The target is an SprT-like domain-containing protein from the Microgenomates group, and the sequence shown may be only one of its domains.

Target sequence: MRTNLYLSKRLDSIWENRFFDVPRKNKIDIRFGRAANYRFGSIRYCYNDRSVRITINGRFQDEKYPDDIIDHTISHELCHYAHGFPTPGPRLSRYPHRGGIIDKEMTKRGLGHLITFYKSWVKAYIKSI

Starting nanobody, with residues numbered sequentially along the chain: QVQLQESGGGLVQAGGSLRLSCKASGIVSRIKVTTWYRQAPGKERELVALIYRGGITYTVDSVKGRFTISRDNVQNTVYLEMNNLKPEDTAVYYCNALRSVGEPDYWGQGTQVTVSS

Here is the predicted structure of the unmutated complex.
Amino acid sequence: MRTNLYLSKRLDSIWENRFFDVPRKNKIDIRFGRAANYRFGSIRYCYNDRSVRITINGRFQDEKYPDDIIDHTISHELCHYAHGFPTPGPRLSRYPHRGGIIDKEMTKRGLGHLITFYKSWVKAYIKSI
Amino acid sequence: QVQLQESGGGLVQAGGSLRLSCKASGIVSRIKVTTWYRQAPGKERELVALIYRGGITYTVDSVKGRFTISRDNVQNTVYLEMNNLKPEDTAVYYCNALRSVGEPDYWGQGTQVTVSS
């Protein structure tokens, strides 16, 4: 069963190798949340301590799910962080999450294989739940 | 510890064909995905096609039916067969080898494809 330490190590590796141009202006907390059918992850700003929390779907603690969905989800949320959402600051897009802006950002960072994985895997996943 | 060498680019008229090659050398056993990207002047780099170690392929919709990615495991070479080329396919084409998202990729130097109208 995957742990929050597993998530922290993967976050750090992805950030250092793919998001090295994105400064960590906040304390970053990553953890598994509750199990959900459709929401794979989220990112939110915690005003109390000015930290940012990345939450990964608790269903993915089970190792039967491929690491690629975790890597895709982490990378997706890091793209939001890089664009200034959900923190106070300039937005890089007029409509965040619209028109594949995240997919373009991930492709620019060499993560395009996660996009192709996600598109194929999600179809099978939806049929299995 | 992986070196990638692209070849097969050039100038071709619209409707023509080219076959790009990406030869991998060095320690090639850990390559998970080989990807062709392209970048036109003034534009962002975009994914064109990829092939996983297990043989599963993907090609983006804009070139689907025209471009085919394949691999020769004996020669450690990944091919991009490009047919019915259009001026909008003009770009530098880069081969990329990925072992893990937590490690740096390996890149070729690129090969120019120019499609004249």

Every structure and every outcome here was computed, not measured: the rankings reflect how good an interface was predicted to be, and no experiment stands behind them.

## Mutant 1: positions 100 and 102

The first mutant carried two substitutions in CDR3, p.Ser100Tyr and p.Gly102Ser. It came out far behind the parent sequence (the best design so far) in the prediction, so the parent was kept. In the parent, Ser100 made a backbone hydrogen bond to the target's Arg18, and Gly102 made one to the target's Asn17. With both residues changed, the model could not place the binder with any confidence, so there were no new contacts to read. Tyr is much larger than Ser, and its bulk may have disturbed this part of the loop, but the pair was tested together and the fault cannot be assigned.

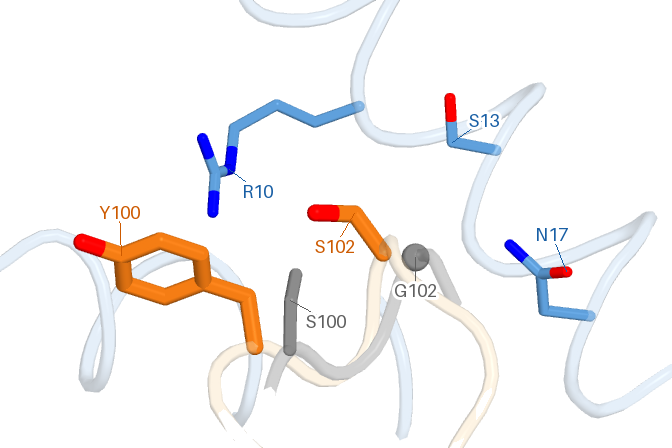
Close-up of p.Ser100Tyr and p.Gly102Ser near the target's Arg10, Ser13 and Asn17, with the old side chains in gray, the new ones in orange and the target's residues in blue. Each close-up shows one of several predicted models, with close polar atoms joined by dashes; the text follows the consensus of the predictions, so the two can differ.

## Mutant 2: position 50

This mutant had a single substitution in CDR2, p.Leu50Phe. It ranked higher than the parent sequence and became the new parent. Leu50 had rested against His113 and Thr116 of the target, and Phe50 touched the same two residues. Elsewhere, the binder's Leu47 lost its contact with Gly112, and Ser100 lost its backbone hydrogen bond to Arg18. The gain therefore did not come from a longer list of contacts. A likely reason is that the larger, aromatic Phe covered the same surface more fully than Leu.

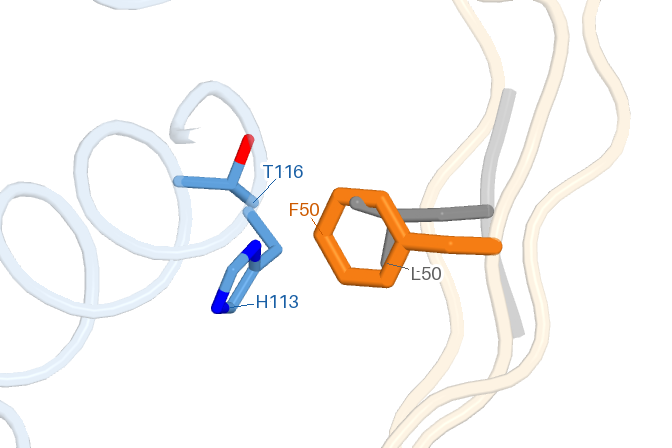
Close-up of p.Leu50Phe near His113 and Thr116 of the target.

## Mutant 3: position 101

Here the substitution was p.Val101Tyr, in CDR3. The mutant fell far behind in the prediction, and the parent sequence stayed as it was. Val101 had nestled among Ile14, Asp71, Leu111 and Leu114 of the target, with a backbone hydrogen bond to Arg18. Tyr101 kept that bond and added another to Asn17, but it touched only Leu111 and Leu114. The binder's Thr35 gained a hydrogen bond to His113, while Leu98 lost its contact with that same residue. Tyr was probably too bulky for a site that a small, greasy Val had filled well.

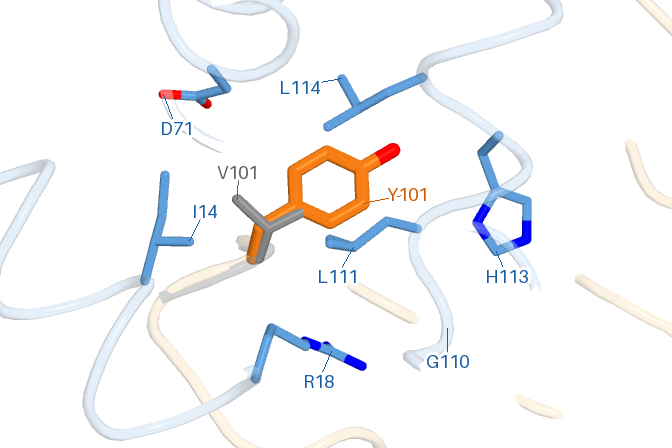
Close-up of p.Val101Tyr with Ile14, Arg18, Asp71, Gly110, Leu111, His113 and Leu114 of the target.

## Mutant 4: position 98

The next substitution was p.Leu98Tyr, also in CDR3. It ranked much lower than the parent sequence and was dropped. Leu98 had made a hydrophobic contact with the target's His113. Once Tyr took its place, the prediction offered no placement worth trusting. Tyr is larger than Leu and carries a polar hydroxyl, and either feature may have been unwelcome here.

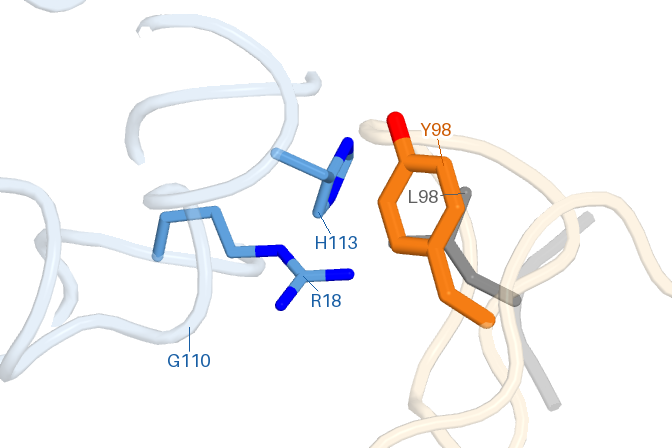
Close-up of p.Leu98Tyr near Arg18, Gly110 and His113 of the target.

## Mutant 5: positions 58 and 102

Two substitutions were made together, p.Tyr58Met in CDR2 and p.Gly102Thr in CDR3. The mutant came out ahead in the prediction, and both changes were carried forward. Tyr58 had packed against Thr116 of the target, whereas Met58 only grazed it. Thr102 kept the backbone hydrogen bond to Asn17 that Gly102 had made, and its side chain added a contact with Ser13. Leu47 also gained a contact with Thr107. Gly has no side chain to offer, so the new contact at Ser13 may have helped, although this mutant alone could not separate the two changes.

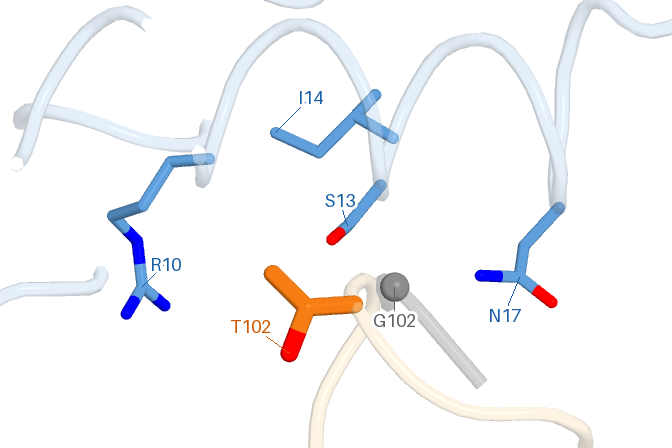
Close-up of p.Gly102Thr near Arg10, Ser13, Ile14 and Asn17 of the target.

## Mutant 6: position 56

This mutant tested p.Ile56Arg in CDR2. It ranked lower than the parent sequence, by a plain rather than a large margin, and was not kept. Ile56 had touched the target's Thr116 only lightly. Arg56 made an equally faint contact, now with Ser120. The substitution exchanged a greasy side chain for a charged one that found no acidic partner, which may be why it lost ground.

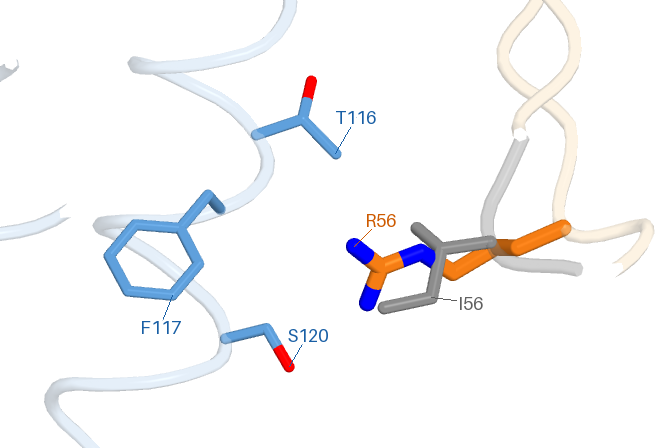
Close-up of p.Ile56Arg near Thr116, Phe117 and Ser120 of the target.

## Mutant 7: positions 32 and 58

The substitutions were p.Lys32Tyr in CDR1 and p.Met58Tyr in CDR2, the second restoring the starting residue. Together they put the mutant far behind, and the parent sequence was retained. Lys32 had formed a salt bridge with Asp68 of the target, while Met58 had only skimmed Thr116. No reliable placement came out of the prediction for the double mutant. Tyr has no positive charge with which to answer Asp68, so losing Lys32 is a plausible cause, but the contribution of position 58 was not isolated.

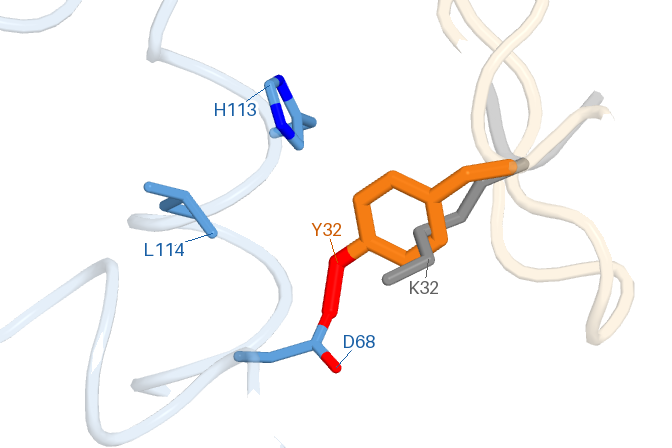
Close-up of p.Lys32Tyr near Asp68, His113 and Leu114 of the target.

## Mutant 8: position 103

A single CDR3 substitution, p.Glu103Ser, was tried next. The mutant ranked far lower than the parent sequence, which remained in place. Glu103 had held the target's Arg18 through a backbone hydrogen bond. Ser103 lost that bond and made only faint contact with Asn17 and Arg18. Because the lost bond belonged to the backbone, the contacts do not show directly why the side chain mattered. The smaller, uncharged Ser may have let the loop settle differently.

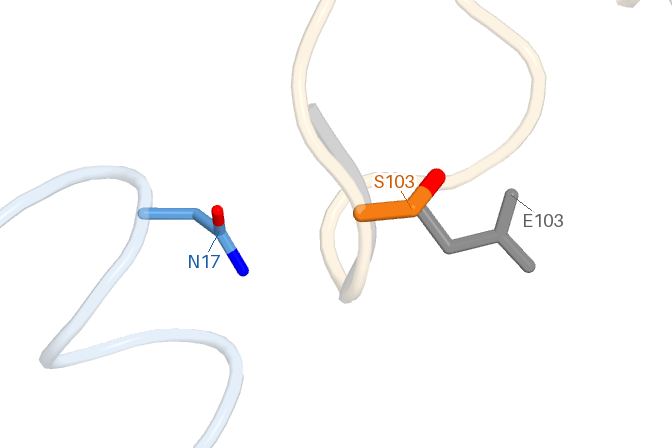
Close-up of p.Glu103Ser near Asn17 of the target.

## Mutant 9: position 50

The substitution p.Phe50Leu returned this CDR2 position to its starting residue, now in the improved background. It came out far behind in the prediction, and Phe50 was kept. Phe50 had covered Gly112, His113 and Thr116 of the target, whereas Leu50 reached only His113. Some contacts appeared nearby, from Leu47 to Gly112 and from Met58 to Thr116. Others went: Leu47 left Thr107, and Tyr52 no longer packed against His113. The likeliest reading is again size, since Leu covers less surface than Phe.

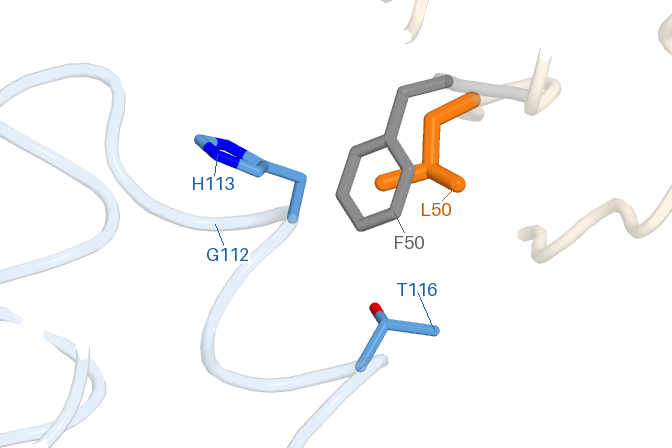
Close-up of p.Phe50Leu near Gly112, His113 and Thr116 of the target.

## Mutant 10: position 102

In CDR3, p.Thr102Ser was tested alone. This mutant ranked much lower, and the parent sequence kept its Thr. Ser102 preserved the backbone hydrogen bond to Asn17 but lost the side-chain contact with Ser13. Met58 packed more firmly against Thr116, while Leu47 lost Thr107 and Phe50 lost Gly112. Ser differs from Thr by one missing methyl group, so that small hydrophobic patch appears to have been useful. This is the cleanest evidence on position 102, because nothing else was changed.

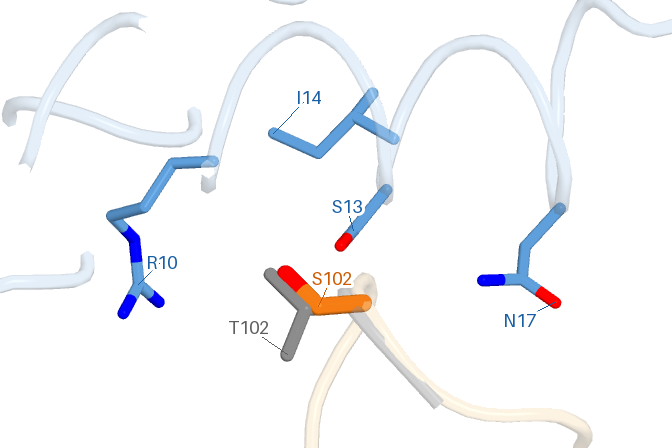
Close-up of p.Thr102Ser near Arg10, Ser13, Ile14 and Asn17 of the target.

## Mutant 11: positions 98 and 105

Two CDR3 substitutions were combined, p.Leu98Phe and p.Asp105Asn. The mutant dropped far behind the parent sequence and was discarded. Leu98 had packed against His113, and Asp105 had formed a salt bridge with Arg18, both on the target. The model found no dependable arrangement for the changed binder. Asn is close to Asp in size but has no negative charge to pair with Arg18, which may have contributed. Phe98 may have done harm as well, and the pair leaves the question open.

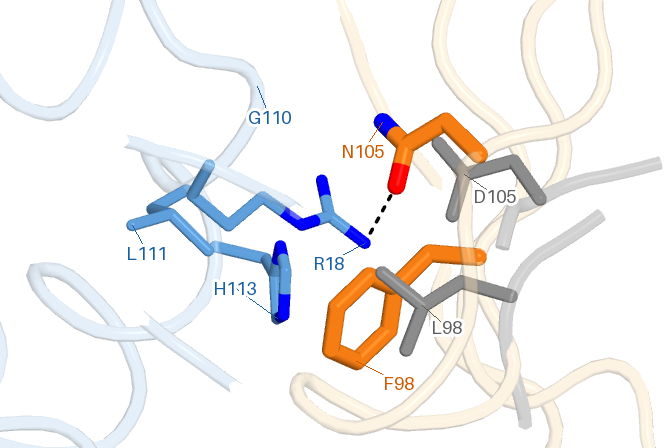
Close-up of p.Leu98Phe and p.Asp105Asn near Arg18, Gly110, Leu111 and His113 of the target.

## Mutant 12: positions 50 and 101

This mutant joined p.Phe50Asn in CDR2 to p.Val101Trp in CDR3. It ranked far below the parent sequence, which did not change. Phe50 had covered Gly112, His113 and Thr116, and Val101 had sat against Ile14, Asp71, Leu111 and Leu114 of the target. Neither replacement could be placed with confidence. Asn is small and polar where Phe was large and greasy, and Trp is far bulkier than Val, so either could have hurt; the test does not say which did.

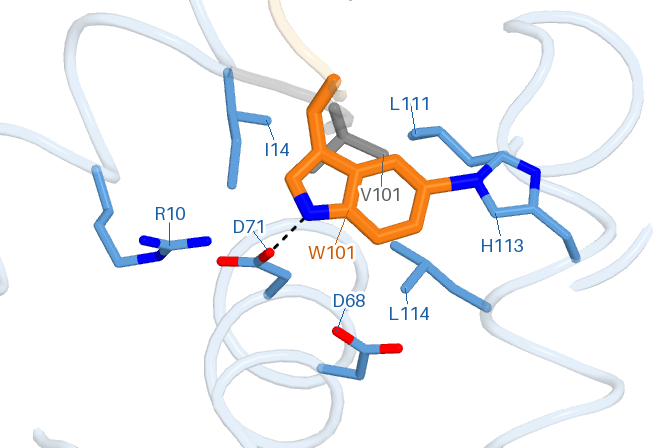
Close-up of p.Val101Trp with Arg10, Ile14, Asp68, Asp71, Leu111, His113 and Leu114 of the target.

## Mutant 13: positions 33 and 58

The substitutions were p.Val33Trp in CDR1 and p.Met58Val in CDR2. The mutant came out far behind, and neither was kept. On contacts alone this is surprising. Trp33 held His113 of the target and added Phe117, and Val58 packed against Thr116. Lys32 gained a salt bridge with Asp67, Ile56 reached Phe117, and Ser100 gained a hydrogen bond to Arg10. Against that, Leu47 lost Thr107, Phe50 lost Gly112, and Tyr52 lost its hydrogen bond to the backbone of His113. The contacts do not settle why the losses outweighed the gains.

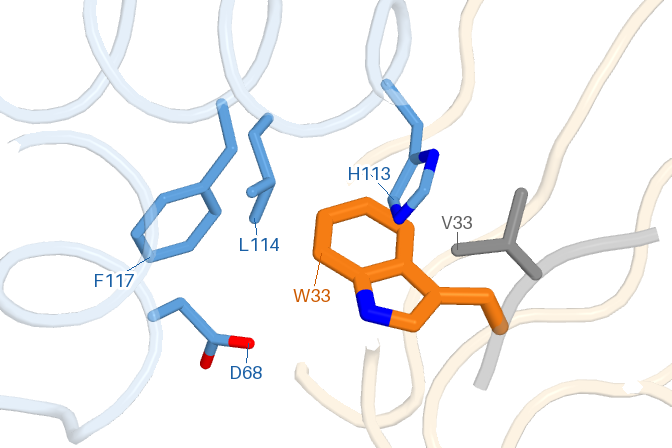
Close-up of p.Val33Trp near Asp68, His113, Leu114 and Phe117 of the target.

## Mutant 14: positions 32 and 52

Here p.Lys32Phe in CDR1 accompanied p.Tyr52His in CDR2. The pair ranked much lower than the parent sequence and went no further. Lys32 had held Asp68 in a salt bridge. Tyr52 had packed against His113 and Phe117 of the target, with a side-chain hydrogen bond to the backbone of His113. No trustworthy placement was predicted for the mutant. Phe, like the Tyr tried earlier at position 32, cannot supply a positive charge to Asp68, though the His at position 52 may share the blame.

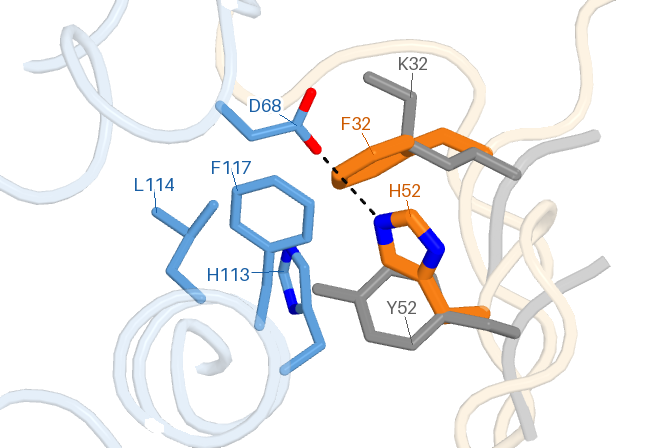
Close-up of p.Lys32Phe and p.Tyr52His near Asp68, His113, Leu114 and Phe117 of the target.

## Mutant 15: position 50

The only substitution was p.Phe50Tyr, in CDR2. It ranked lower than the parent sequence, a plain setback but not a large one, and Phe50 stayed. Tyr50 still packed against Gly112, His113 and Thr116 of the target, and it added hydrogen bonds to Thr116 and to the backbone of Gly112. Leu47 lost Thr107. More hydrogen bonds did not mean a better rank. Perhaps the added polar hydroxyl cost more in this greasy contact than its bonds returned.

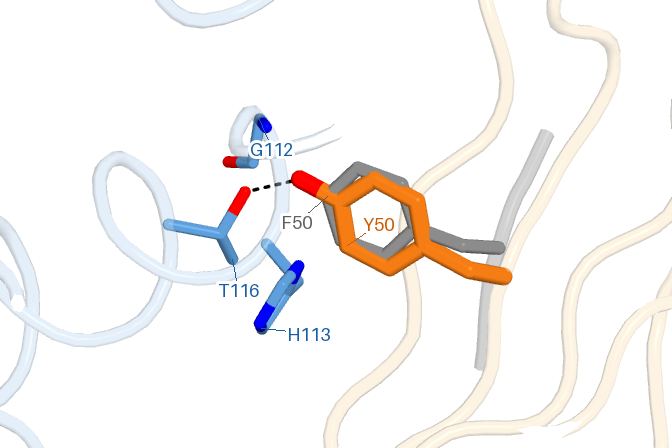
Close-up of p.Phe50Tyr near Gly112, His113 and Thr116 of the target.

## Mutant 16: positions 52 and 53

Two neighbouring CDR2 residues changed, p.Tyr52Asp and p.Arg53Lys. The mutant came out ahead in the prediction and became the new parent sequence. Tyr52 had packed against His113 and Phe117 of the target and bonded to the backbone of His113; Asp52 had no steady contact with the target at all. Position 53 had none before or after. Ser100 regained its backbone hydrogen bond to Arg18, while Leu47 lost Thr107. The contacts do not explain the gain, and the two substitutions were never separated.

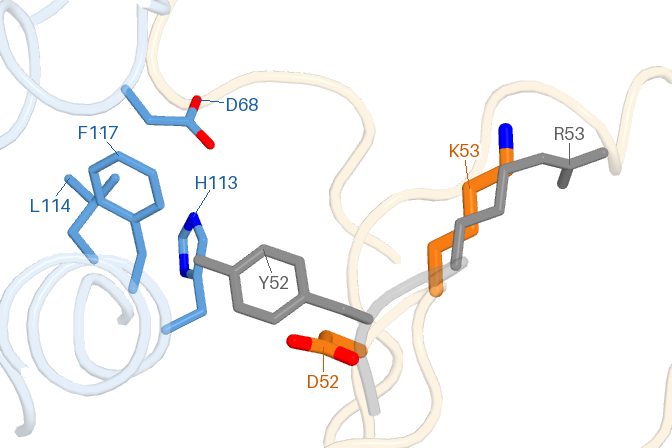
Close-up of p.Tyr52Asp and p.Arg53Lys near Asp68, His113, Leu114 and Phe117 of the target.

## Mutant 17: positions 50 and 105

This mutant paired p.Phe50Leu in CDR2 with p.Asp105Glu in CDR3. It fell far behind the parent sequence, which was left unchanged. Phe50 had packed against Gly112 and His113, and Asp105 had held Arg18 of the target in a salt bridge. The prediction gave no confident placement for the pair. Leu at position 50 had already ranked far lower by itself, so it may well have weighed here too. Glu keeps the negative charge but is longer than Asp, and its own effect remains unknown.

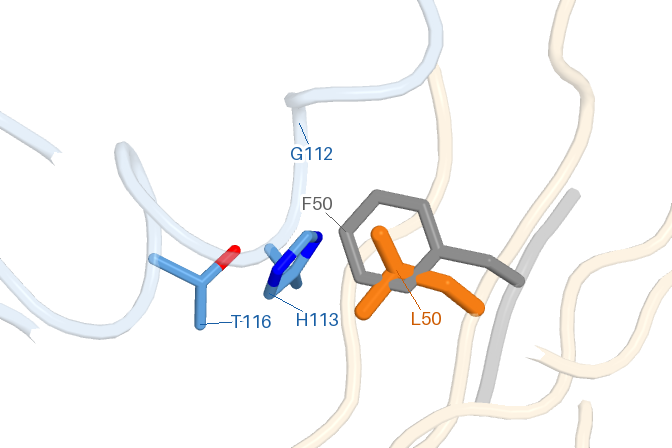
Close-up of p.Phe50Leu near Gly112, His113 and Thr116 of the target.

## The best design

The best design overall was mutant 16, which ranked far higher than the starting nanobody. It carried p.Leu50Phe, p.Tyr52Asp, p.Arg53Lys, p.Tyr58Met and p.Gly102Thr.

Final sequence: QVQLQESGGGLVQAGGSLRLSCKASGIVSRIKVTTWYRQAPGKERELVAFIDKGGITMTVDSVKGRFTISRDNVQNTVYLEMNNLKPEDTAVYYCNALRSVTEPDYWGQGTQVTVSS

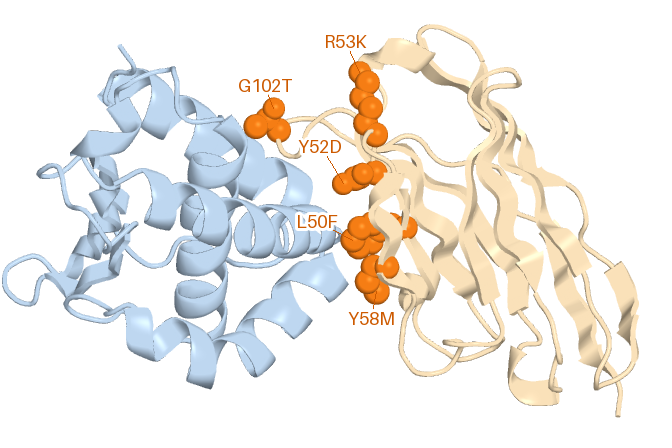
The whole final complex, with the target in pale blue, the binder in pale orange and the side chains that differ from the start as orange spheres.

## What this target wants from a binder

The predictions favored a large, purely hydrophobic aromatic side chain at position 50, against the target's Gly112 and His113. Phe outranked Leu in both directions, and Tyr ranked lower despite its extra hydrogen bonds.

In CDR3, they favored a compact Val101 among Ile14, Asp71 and Leu111, and Leu98 against His113. Tyr ranked far lower at each position, and the larger aromatics tried in combination fared no better. Thr102 was preferred to Ser, with its side chain against Arg10 and Ser13 and its backbone bonded to Asn17. Glu103 was worth keeping, as Ser cost the backbone bond to Arg18.

Charge pairing also seemed to matter: Lys32 with Asp68, and Asp105 with Arg18. Every replacement at these two positions ranked far lower, but always beside a second substitution, so this advice is less certain. The same caution covers Val33 and Ser100.

At the edge of the site, Ile56 was favored over Arg. Met58 and Asp52 belonged to successful pairs, but neither was tested alone.

The changes to avoid, then, are extra bulk at 98 and 101, polarity at 50, and a lost charge at 32 or 105. Counting contacts was a poor guide, since some mutants gained several and still ranked lower.